The patch of target that this nanobody covers is part helix, part strand, with loops in between. The target is a bacterial DUF2442 domain-containing protein, possibly a single domain of a longer chain. All structures and binding effects here are computed rather than measured, and they may be mistaken.

Target sequence: MREYYDEKIKDIVFVASEIICAKSVEPLENYRLLITFSNCEKKVYDALALLEKPNFAPLKNKAFFNTARVECGTVVWNDELDLCPEDLWEKSKTI

Starting nanobody: QVQLVESGGGLVQAGGSLRLSCAASGFTHSPIVMAWYRQAPGKEREWVAAINVRFDEPKYADSVKGRFTISRDNAKNTVYLQMNSLKPEDTAVYYCYVYTDEEYWGQGTQVTVSA

Predicted starting complex, target first:
């Protein structure tokens, strides 16, 4: 969120920064995800290390992993399995 | 207890169509993913298509996109694979697959596509 002074109205205007979030996801080989973000950038998220955590181990199943989709700005598989939105941007690598 | 019964396989000429069915029963936990895999002679089993039950959204392997359609009937607890524009390289045993908290596989149905 940014604020700036608007000379036309002589007052402070709050301009909400656009939050960078996921807009689409494409599963790749080797448990990677190609993510297109709201600023049109494409980055690759490597989920391999995440799958070693017990609650994410079900995603070792390729059929399940490949059903990834974007909901509410992040990658989701079901109500209990989703990625942290901040991790998507910070941990994904630009192609 | 859990049973996956495939049907609809057979011999078809290239360019033809087949529809596979898989009747699923006996689950104690709700399905999360319903899918089809296939295994050609001398090759590893490969994923073909899946539906995430929560989203009711199909996904496909690149090799079958635009030719195959996966669907399901919730009332009958059945998953289908409509296979169009079949090619000889589609020849394989096709397996129904369901994931709950465990993996379940059907016995497989043979699809043979002749040139």

Residues are numbered sequentially along each chain, not by an antibody scheme. On the target, Pro58, Ala63, Phe64 and Thr67 belong to the helical part of the patch, and Arg69, Glu71, Val76 and Trp77 to the strands. Asn61, Asn78 and Asp79 sit in loops. Every change is made in the binder, and each mutant is compared with the baseline, the best design up to that point.

Problem: Which way does predicted binding move with glutamine in place of Tyr99, in CDR3?

Solution: Upward. The tyrosine rests against the target's Pro58 and Phe64, while glutamine gives up that packing and hydrogen-bonds to the backbone of Pro58. A flexible amide may suit this spot better than a bulky ring. This mutant becomes the baseline.

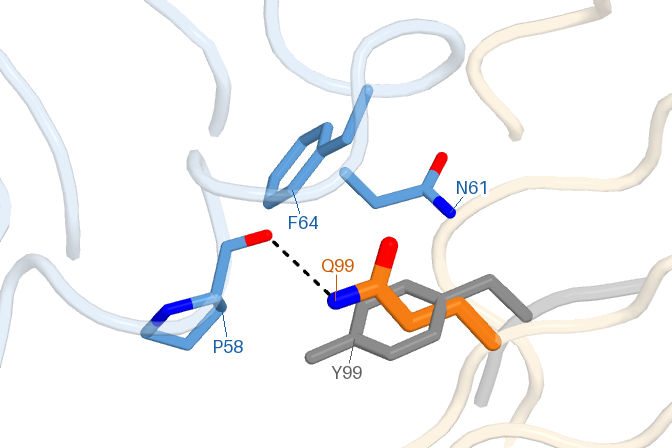
Glutamine (orange) in place of Tyr99 (gray), with the target's Pro58, Asn61 and Phe64 in blue. The close-ups each come from a single predicted structure, whose polar contacts are dashed; the text goes by what most predictions agree on, which may be fewer bonds.

Problem: Can I order valine in place of Phe55, in CDR2, without worrying about losing binding?

Solution: No, predicted binding drops sharply. The phenyl ring lies against the target's Arg69, Val76 and Trp77, and with valine the binder has no reliable modelled placement. Valine is hydrophobic too, but probably too short to span that surface.

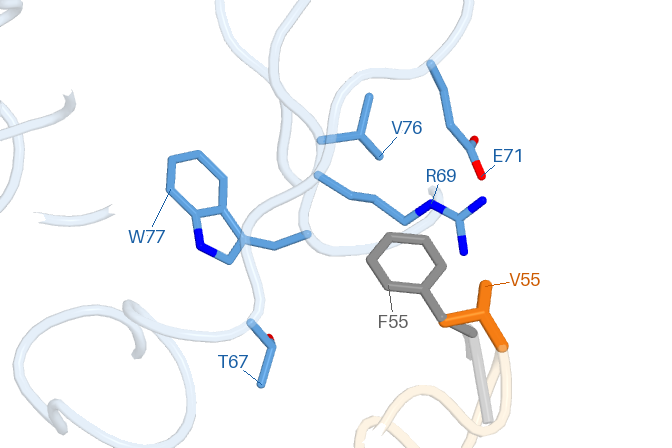
Valine in place of Phe55, overlaid on the baseline's pose near target Arg69, Val76 and Trp77.

Problem: Compare the baseline with a mutant carrying isoleucine in place of Phe55: which is predicted to bind more tightly?

Solution: The baseline, by a wide margin. Again the docking is too uncertain to read contacts from. An extra carbon apparently cannot replace the flat face that phenylalanine offers to the target's arginine and tryptophan.

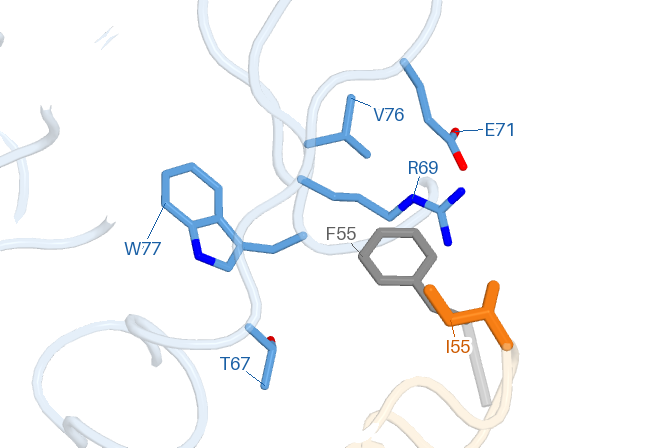
Isoleucine in place of Phe55, superimposed on the baseline's pose beside target Arg69, Val76 and Trp77.

Problem: Would leucine in place of Phe55 leave the binder holding the target any differently?

Solution: Yes, it is predicted to bind far more weakly. Leucine still touches the target's Arg69 but loses Val76 and Trp77. Taken together, these substitutions suggest that the site needs the breadth of an aromatic ring as well as hydrophobicity.

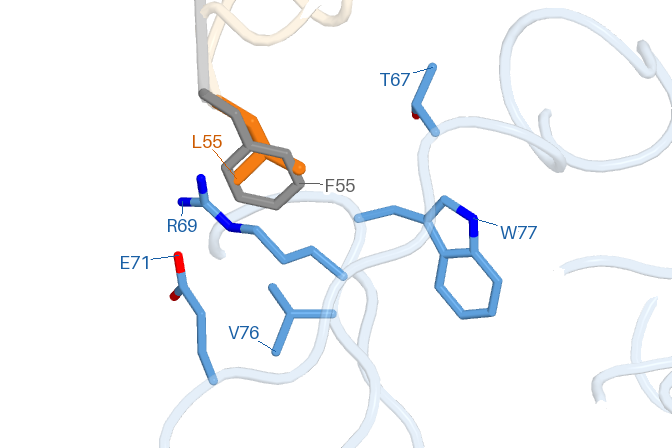
Leucine in place of Phe55, with target Arg69, Val76 and Trp77.

Problem: Is binding enhanced by arginine in place of Tyr97, in CDR3?

Solution: No, it is greatly diminished in the prediction. Tyr97 hydrogen-bonds to the target's Asn61 and nestles against Asn61 and Ala63, whereas the arginine mutant finds no convincing pose. A long, charged side chain may be hard to accommodate here, with no acidic partner among those neighbours.

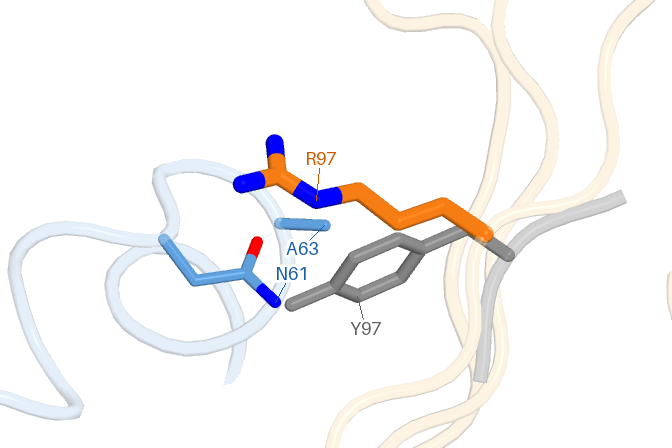
Arginine in place of Tyr97, beside target Asn61 and Ala63.

Problem: Does serine in place of Asn52, in CDR2, make the binder less effective?

Solution: Yes, its computed binding is weaker. Asn52 hydrogen-bonds to the target's Thr67 and the backbone of Trp77, linking helix and strand. Serine still touches Thr67 but loses the bonds, probably because it is too short. New contacts elsewhere, from Phe55 to target Glu71 and from Lys59 to the backbone of target Ala68, do not make up the difference.

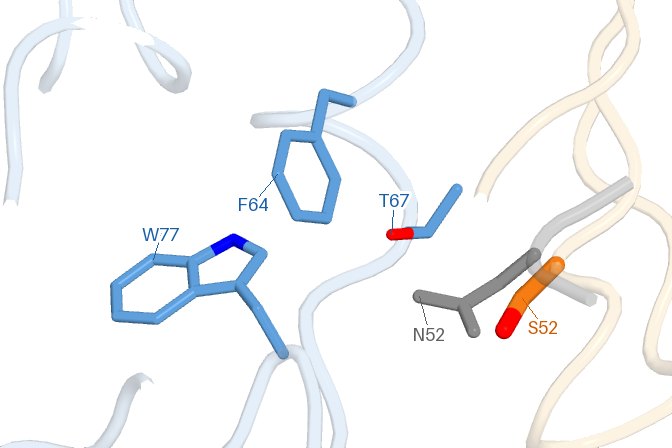
Serine in place of Asn52, with target Phe64, Thr67 and Trp77.

Problem: Where does binding go with threonine in place of Ile32, in CDR1, together with glycine in place of Ala50, in CDR2?

Solution: Steeply downward, according to the prediction. In the baseline, Ile32 leans on the target's Phe64 and Ala50 on Ala63, but the mutant cannot be placed with confidence. Both changes remove nonpolar surface, and glycine may also loosen the backbone. This mutant cannot tell us which matters more.

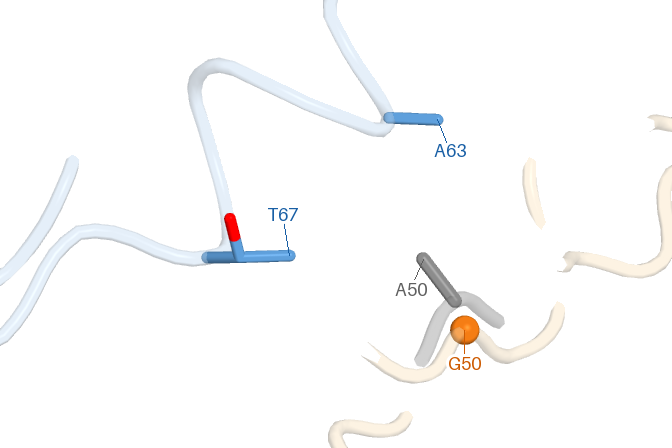
Glycine in place of Ala50, near target Ala63 and Thr67.

Problem: Is it safe to order methionine in place of Val33, in CDR1?

Solution: Yes, binding is expected to hold steady. Methionine covers the target's Ala63 and Phe64 just as valine does. Ile32 gains contact with target Pro58, while framework residues Tyr37 and Trp47 lose touch with target Ala63 and Asn66, respectively. The longer side chain seems to fit at the price of some rearrangement, and the baseline keeps valine.

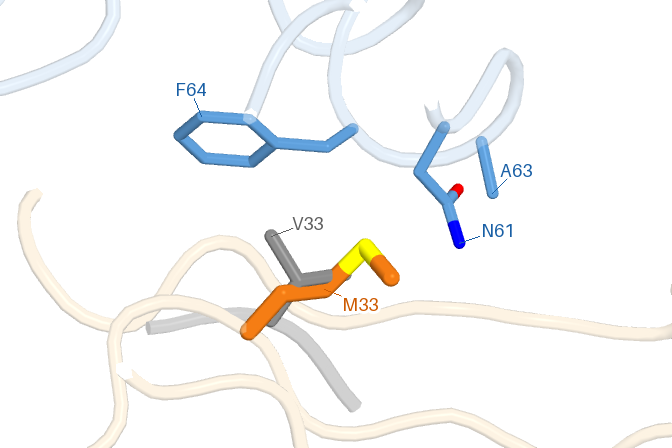
Methionine in place of Val33, with target Asn61, Ala63 and Phe64.

Problem: Which should bind more tightly, the baseline or a mutant with leucine in place of Arg54, in CDR2?

Solution: The baseline, in the prediction. Arg54 forms salt bridges with the target's Glu71 and Asp79 and lies along Asn78 and Asp79. Leucine retains only the contact with Asn78, though Lys59 gains a hydrogen bond to the backbone of target Ala68. A shorter, purely nonpolar side chain seems a poor match for this polar loop.

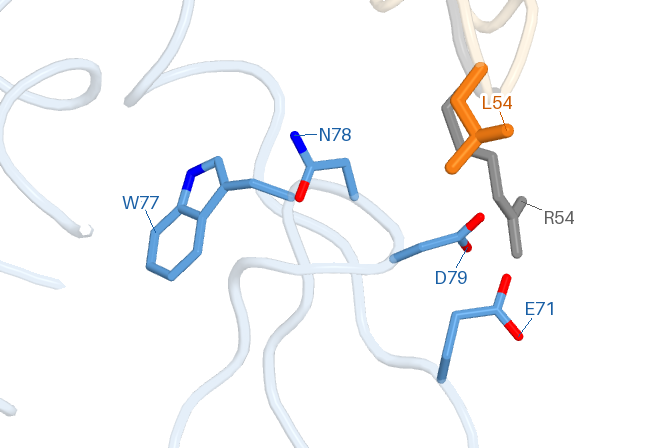
Leucine in place of Arg54, with target Glu71, Asn78 and Asp79.

Problem: Would serine in place of Ile32 make any difference to binding?

Solution: Essentially none is predicted. Serine still touches the target's Phe64. Gln99 gains packing against target Pro58, while Val33 and Tyr97 slip off target Ala63 and Glu103 loses its hydrogen bond to target Asn61. Ile32 stays, but this tolerance casts suspicion on Gly50 in the earlier double mutant, without proving it responsible.

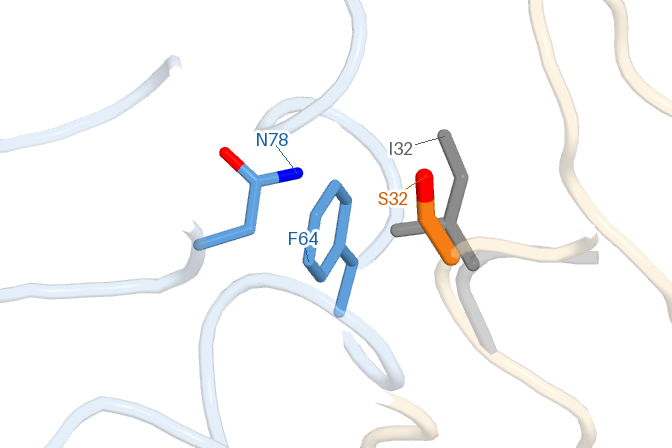
Serine in place of Ile32, near target Phe64 and Asn78.

Problem: Does threonine in place of Val33 enhance binding?

Solution: No, modelled binding is diminished. Threonine meets the same target residues, Ala63 and Phe64, although Tyr97 loses its contact with Ala63. Threonine has nearly the shape of valine, so the likely cost is a hydroxyl pressed against a nonpolar patch, one that methionine covers without penalty.

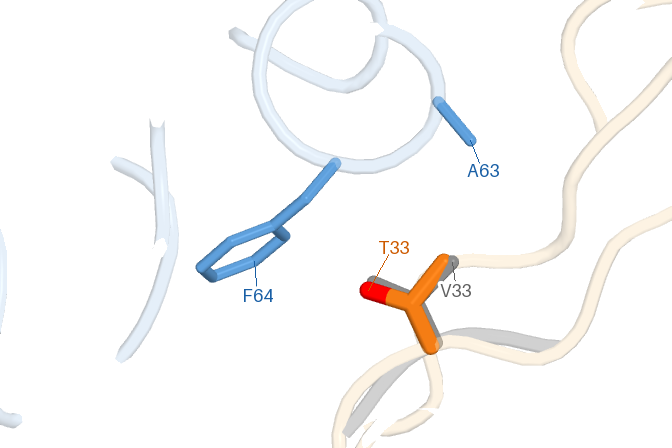
Threonine in place of Val33, against target Ala63 and Phe64.

Problem: Does tyrosine in place of Arg54 render the binder less effective?

Solution: No, it is predicted to bind better. The salt bridges disappear, but the ring lies against the target's Asn78 and Asp79, and neighbouring Phe55 gains contact with target Glu71. Arginine and tyrosine both reach Asp79 where leucine does not, so a long side chain with a flat, polar end may matter more than charge. Tyr54 joins Gln99 in the baseline.

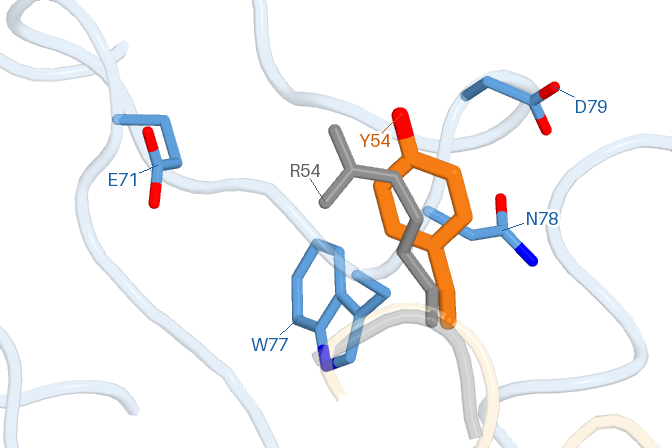
Tyrosine in place of Arg54, with target Glu71, Asn78 and Asp79.

Problem: In which direction does binding move with aspartate in place of Glu103, in CDR3?

Solution: Nowhere; the prediction stays flat. The shorter acid loses the hydrogen bond to the target's Asn61 and makes no lasting contact, and the binder's Asp62 comes close to the like-charged target Glu26. The lost bond seems to contribute little. Glu103 is retained.

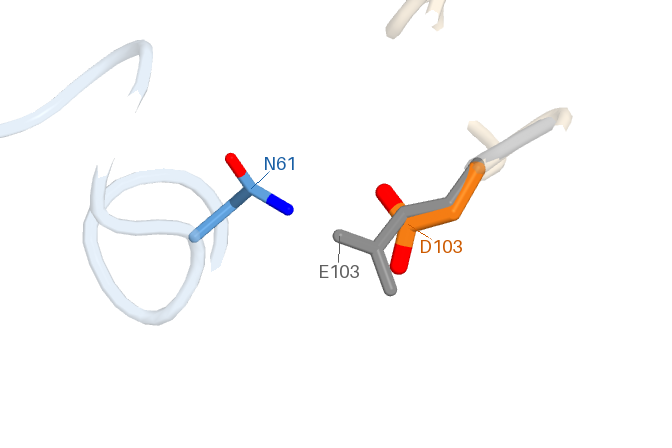
Aspartate in place of Glu103, near target Asn61.

Problem: Can I order proline in place of Phe55, plus aspartate in place of Glu103, and expect to keep binding?

Solution: No, a large loss is predicted. Phe55 now spans the target's Arg69, Glu71, Val76 and Trp77, and Glu103 bonds to Asn61, but the mutant has no trustworthy pose. Since Asp103 alone is neutral, proline is the likely cause. It removes the aromatic ring and also constrains the CDR2 backbone.

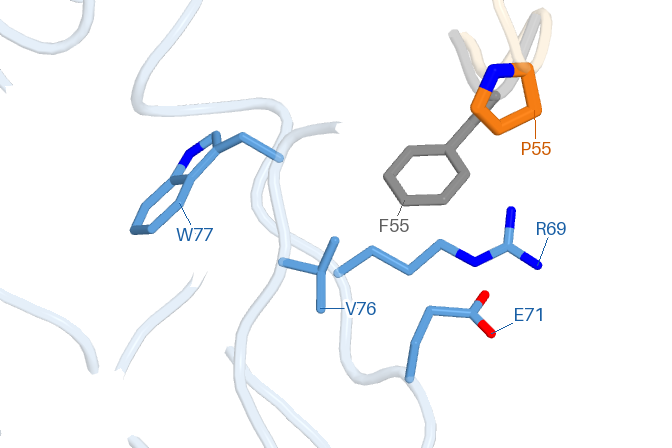
Proline in place of Phe55, laid onto the baseline's pose near target Arg69, Glu71, Val76 and Trp77.

Problem: Compare the baseline with a mutant carrying serine in place of His29, in CDR1, and threonine in place of Tyr97: which binds more tightly in the model?

Solution: The mutant is predicted to. Position 29 has no persistent target contact before or after, and threonine gives up tyrosine's contacts with target Asn61 and Ala63. Gln99 shifts from the backbone of target Pro58 to hydrogen-bond and pack with Asn61, which Tyr37 lets go of, and Glu57 settles against target Arg69. A small residue at 97 may leave room for Gln99 in a way arginine would not, but neither change is tested alone, so neither can take the credit. Both enter the baseline.

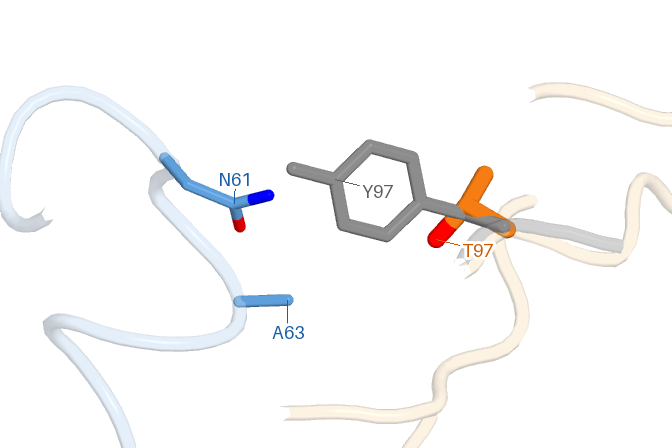
Threonine in place of Tyr97, near target Asn61 and Ala63.

Problem: On this updated baseline, would threonine in place of Val33 alter binding?

Solution: Yes, it is predicted to weaken it, as before. Contact with the target's Ala63 and Phe64 persists, and Lys59 and Gln99 even gain hydrogen bonds to the backbones of target Ala68 and Pro58, respectively. The contacts alone do not explain the loss, but its recurrence supports the idea that this position prefers a nonpolar side chain.

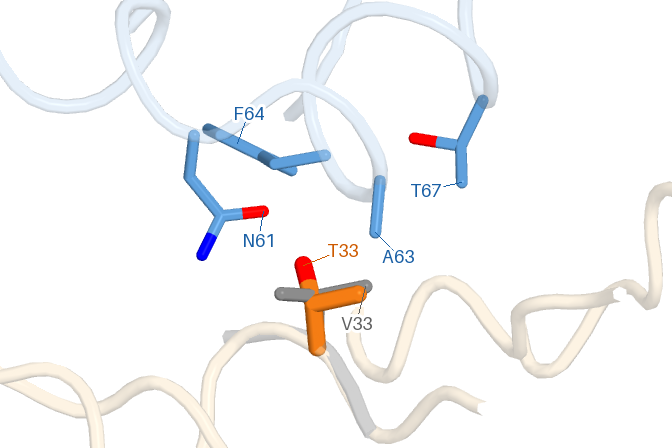
Threonine in place of Val33, with target Asn61, Ala63, Phe64 and Thr67.

Problem: Is binding enhanced by arginine in place of Ile32?

Solution: No, computed binding is essentially unaltered. Arginine keeps contact with the target's Phe64 and extends to Pro58, while Gln99 trades its hydrogen bond to target Asn61 for one to the Pro58 backbone. With serine and arginine both tolerated, position 32 is probably partly exposed to solvent. The baseline keeps isoleucine.

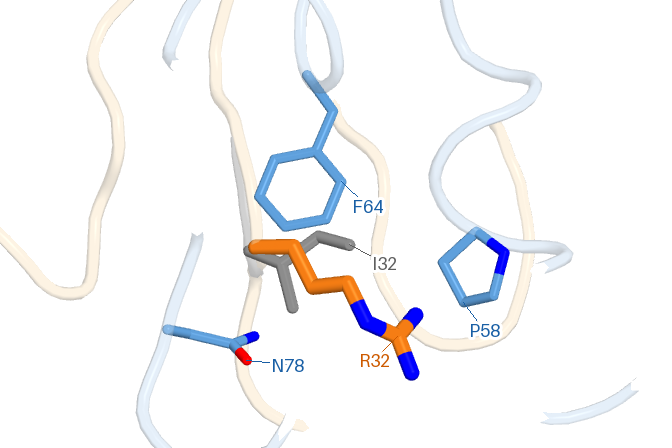
Arginine in place of Ile32, with target Pro58, Phe64 and Asn78.

The best design overall carries serine in place of His29, tyrosine in place of Arg54, threonine in place of Tyr97 and glutamine in place of Tyr99. It is predicted to bind far better than the starting nanobody, and its interface is modelled with confidence.

Final sequence: QVQLVESGGGLVQAGGSLRLSCAASGFTSSPIVMAWYRQAPGKEREWVAAINVYFDEPKYADSVKGRFTISRDNAKNTVYLQMNSLKPEDTAVYYCTVQTDEEYWGQGTQVTVSA

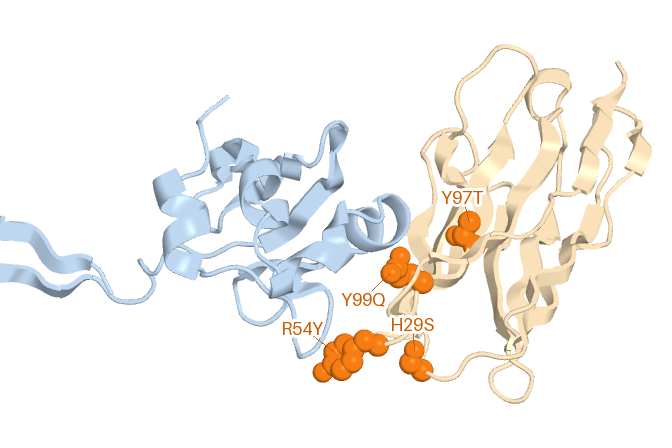
The final complex, with the target in pale blue, the binder in pale orange and the side chains that differ from the start as orange spheres.

So what does this target want from a binder? Above all, the predictions favor phenylalanine at binder position 55, spread across the target's Arg69, Glu71, Val76 and Trp77. Nearby, they favor tyrosine at 54 against target Asn78 and Asp79, and asparagine at 52 to link target Thr67 with the Trp77 backbone. The binder's Glu57 adds a salt bridge to target Arg69, though that position is untested.

On the helical side, they favor a nonpolar residue at 33, valine or methionine, over target Ala63 and Phe64, with the binder's Tyr37, Trp47 and Ala50 gathered around Ala63. Glutamine at 99 supplies a hydrogen bond to target Asn61 or the Pro58 backbone, and threonine at 97 is favored in company with serine at 29. Positions 32 and 103 look forgiving.

The predictions argue against aliphatic side chains or proline at 55, leucine at 54, serine at 52, threonine at 33, arginine at 97, and the pairing of threonine at 32 with glycine at 50.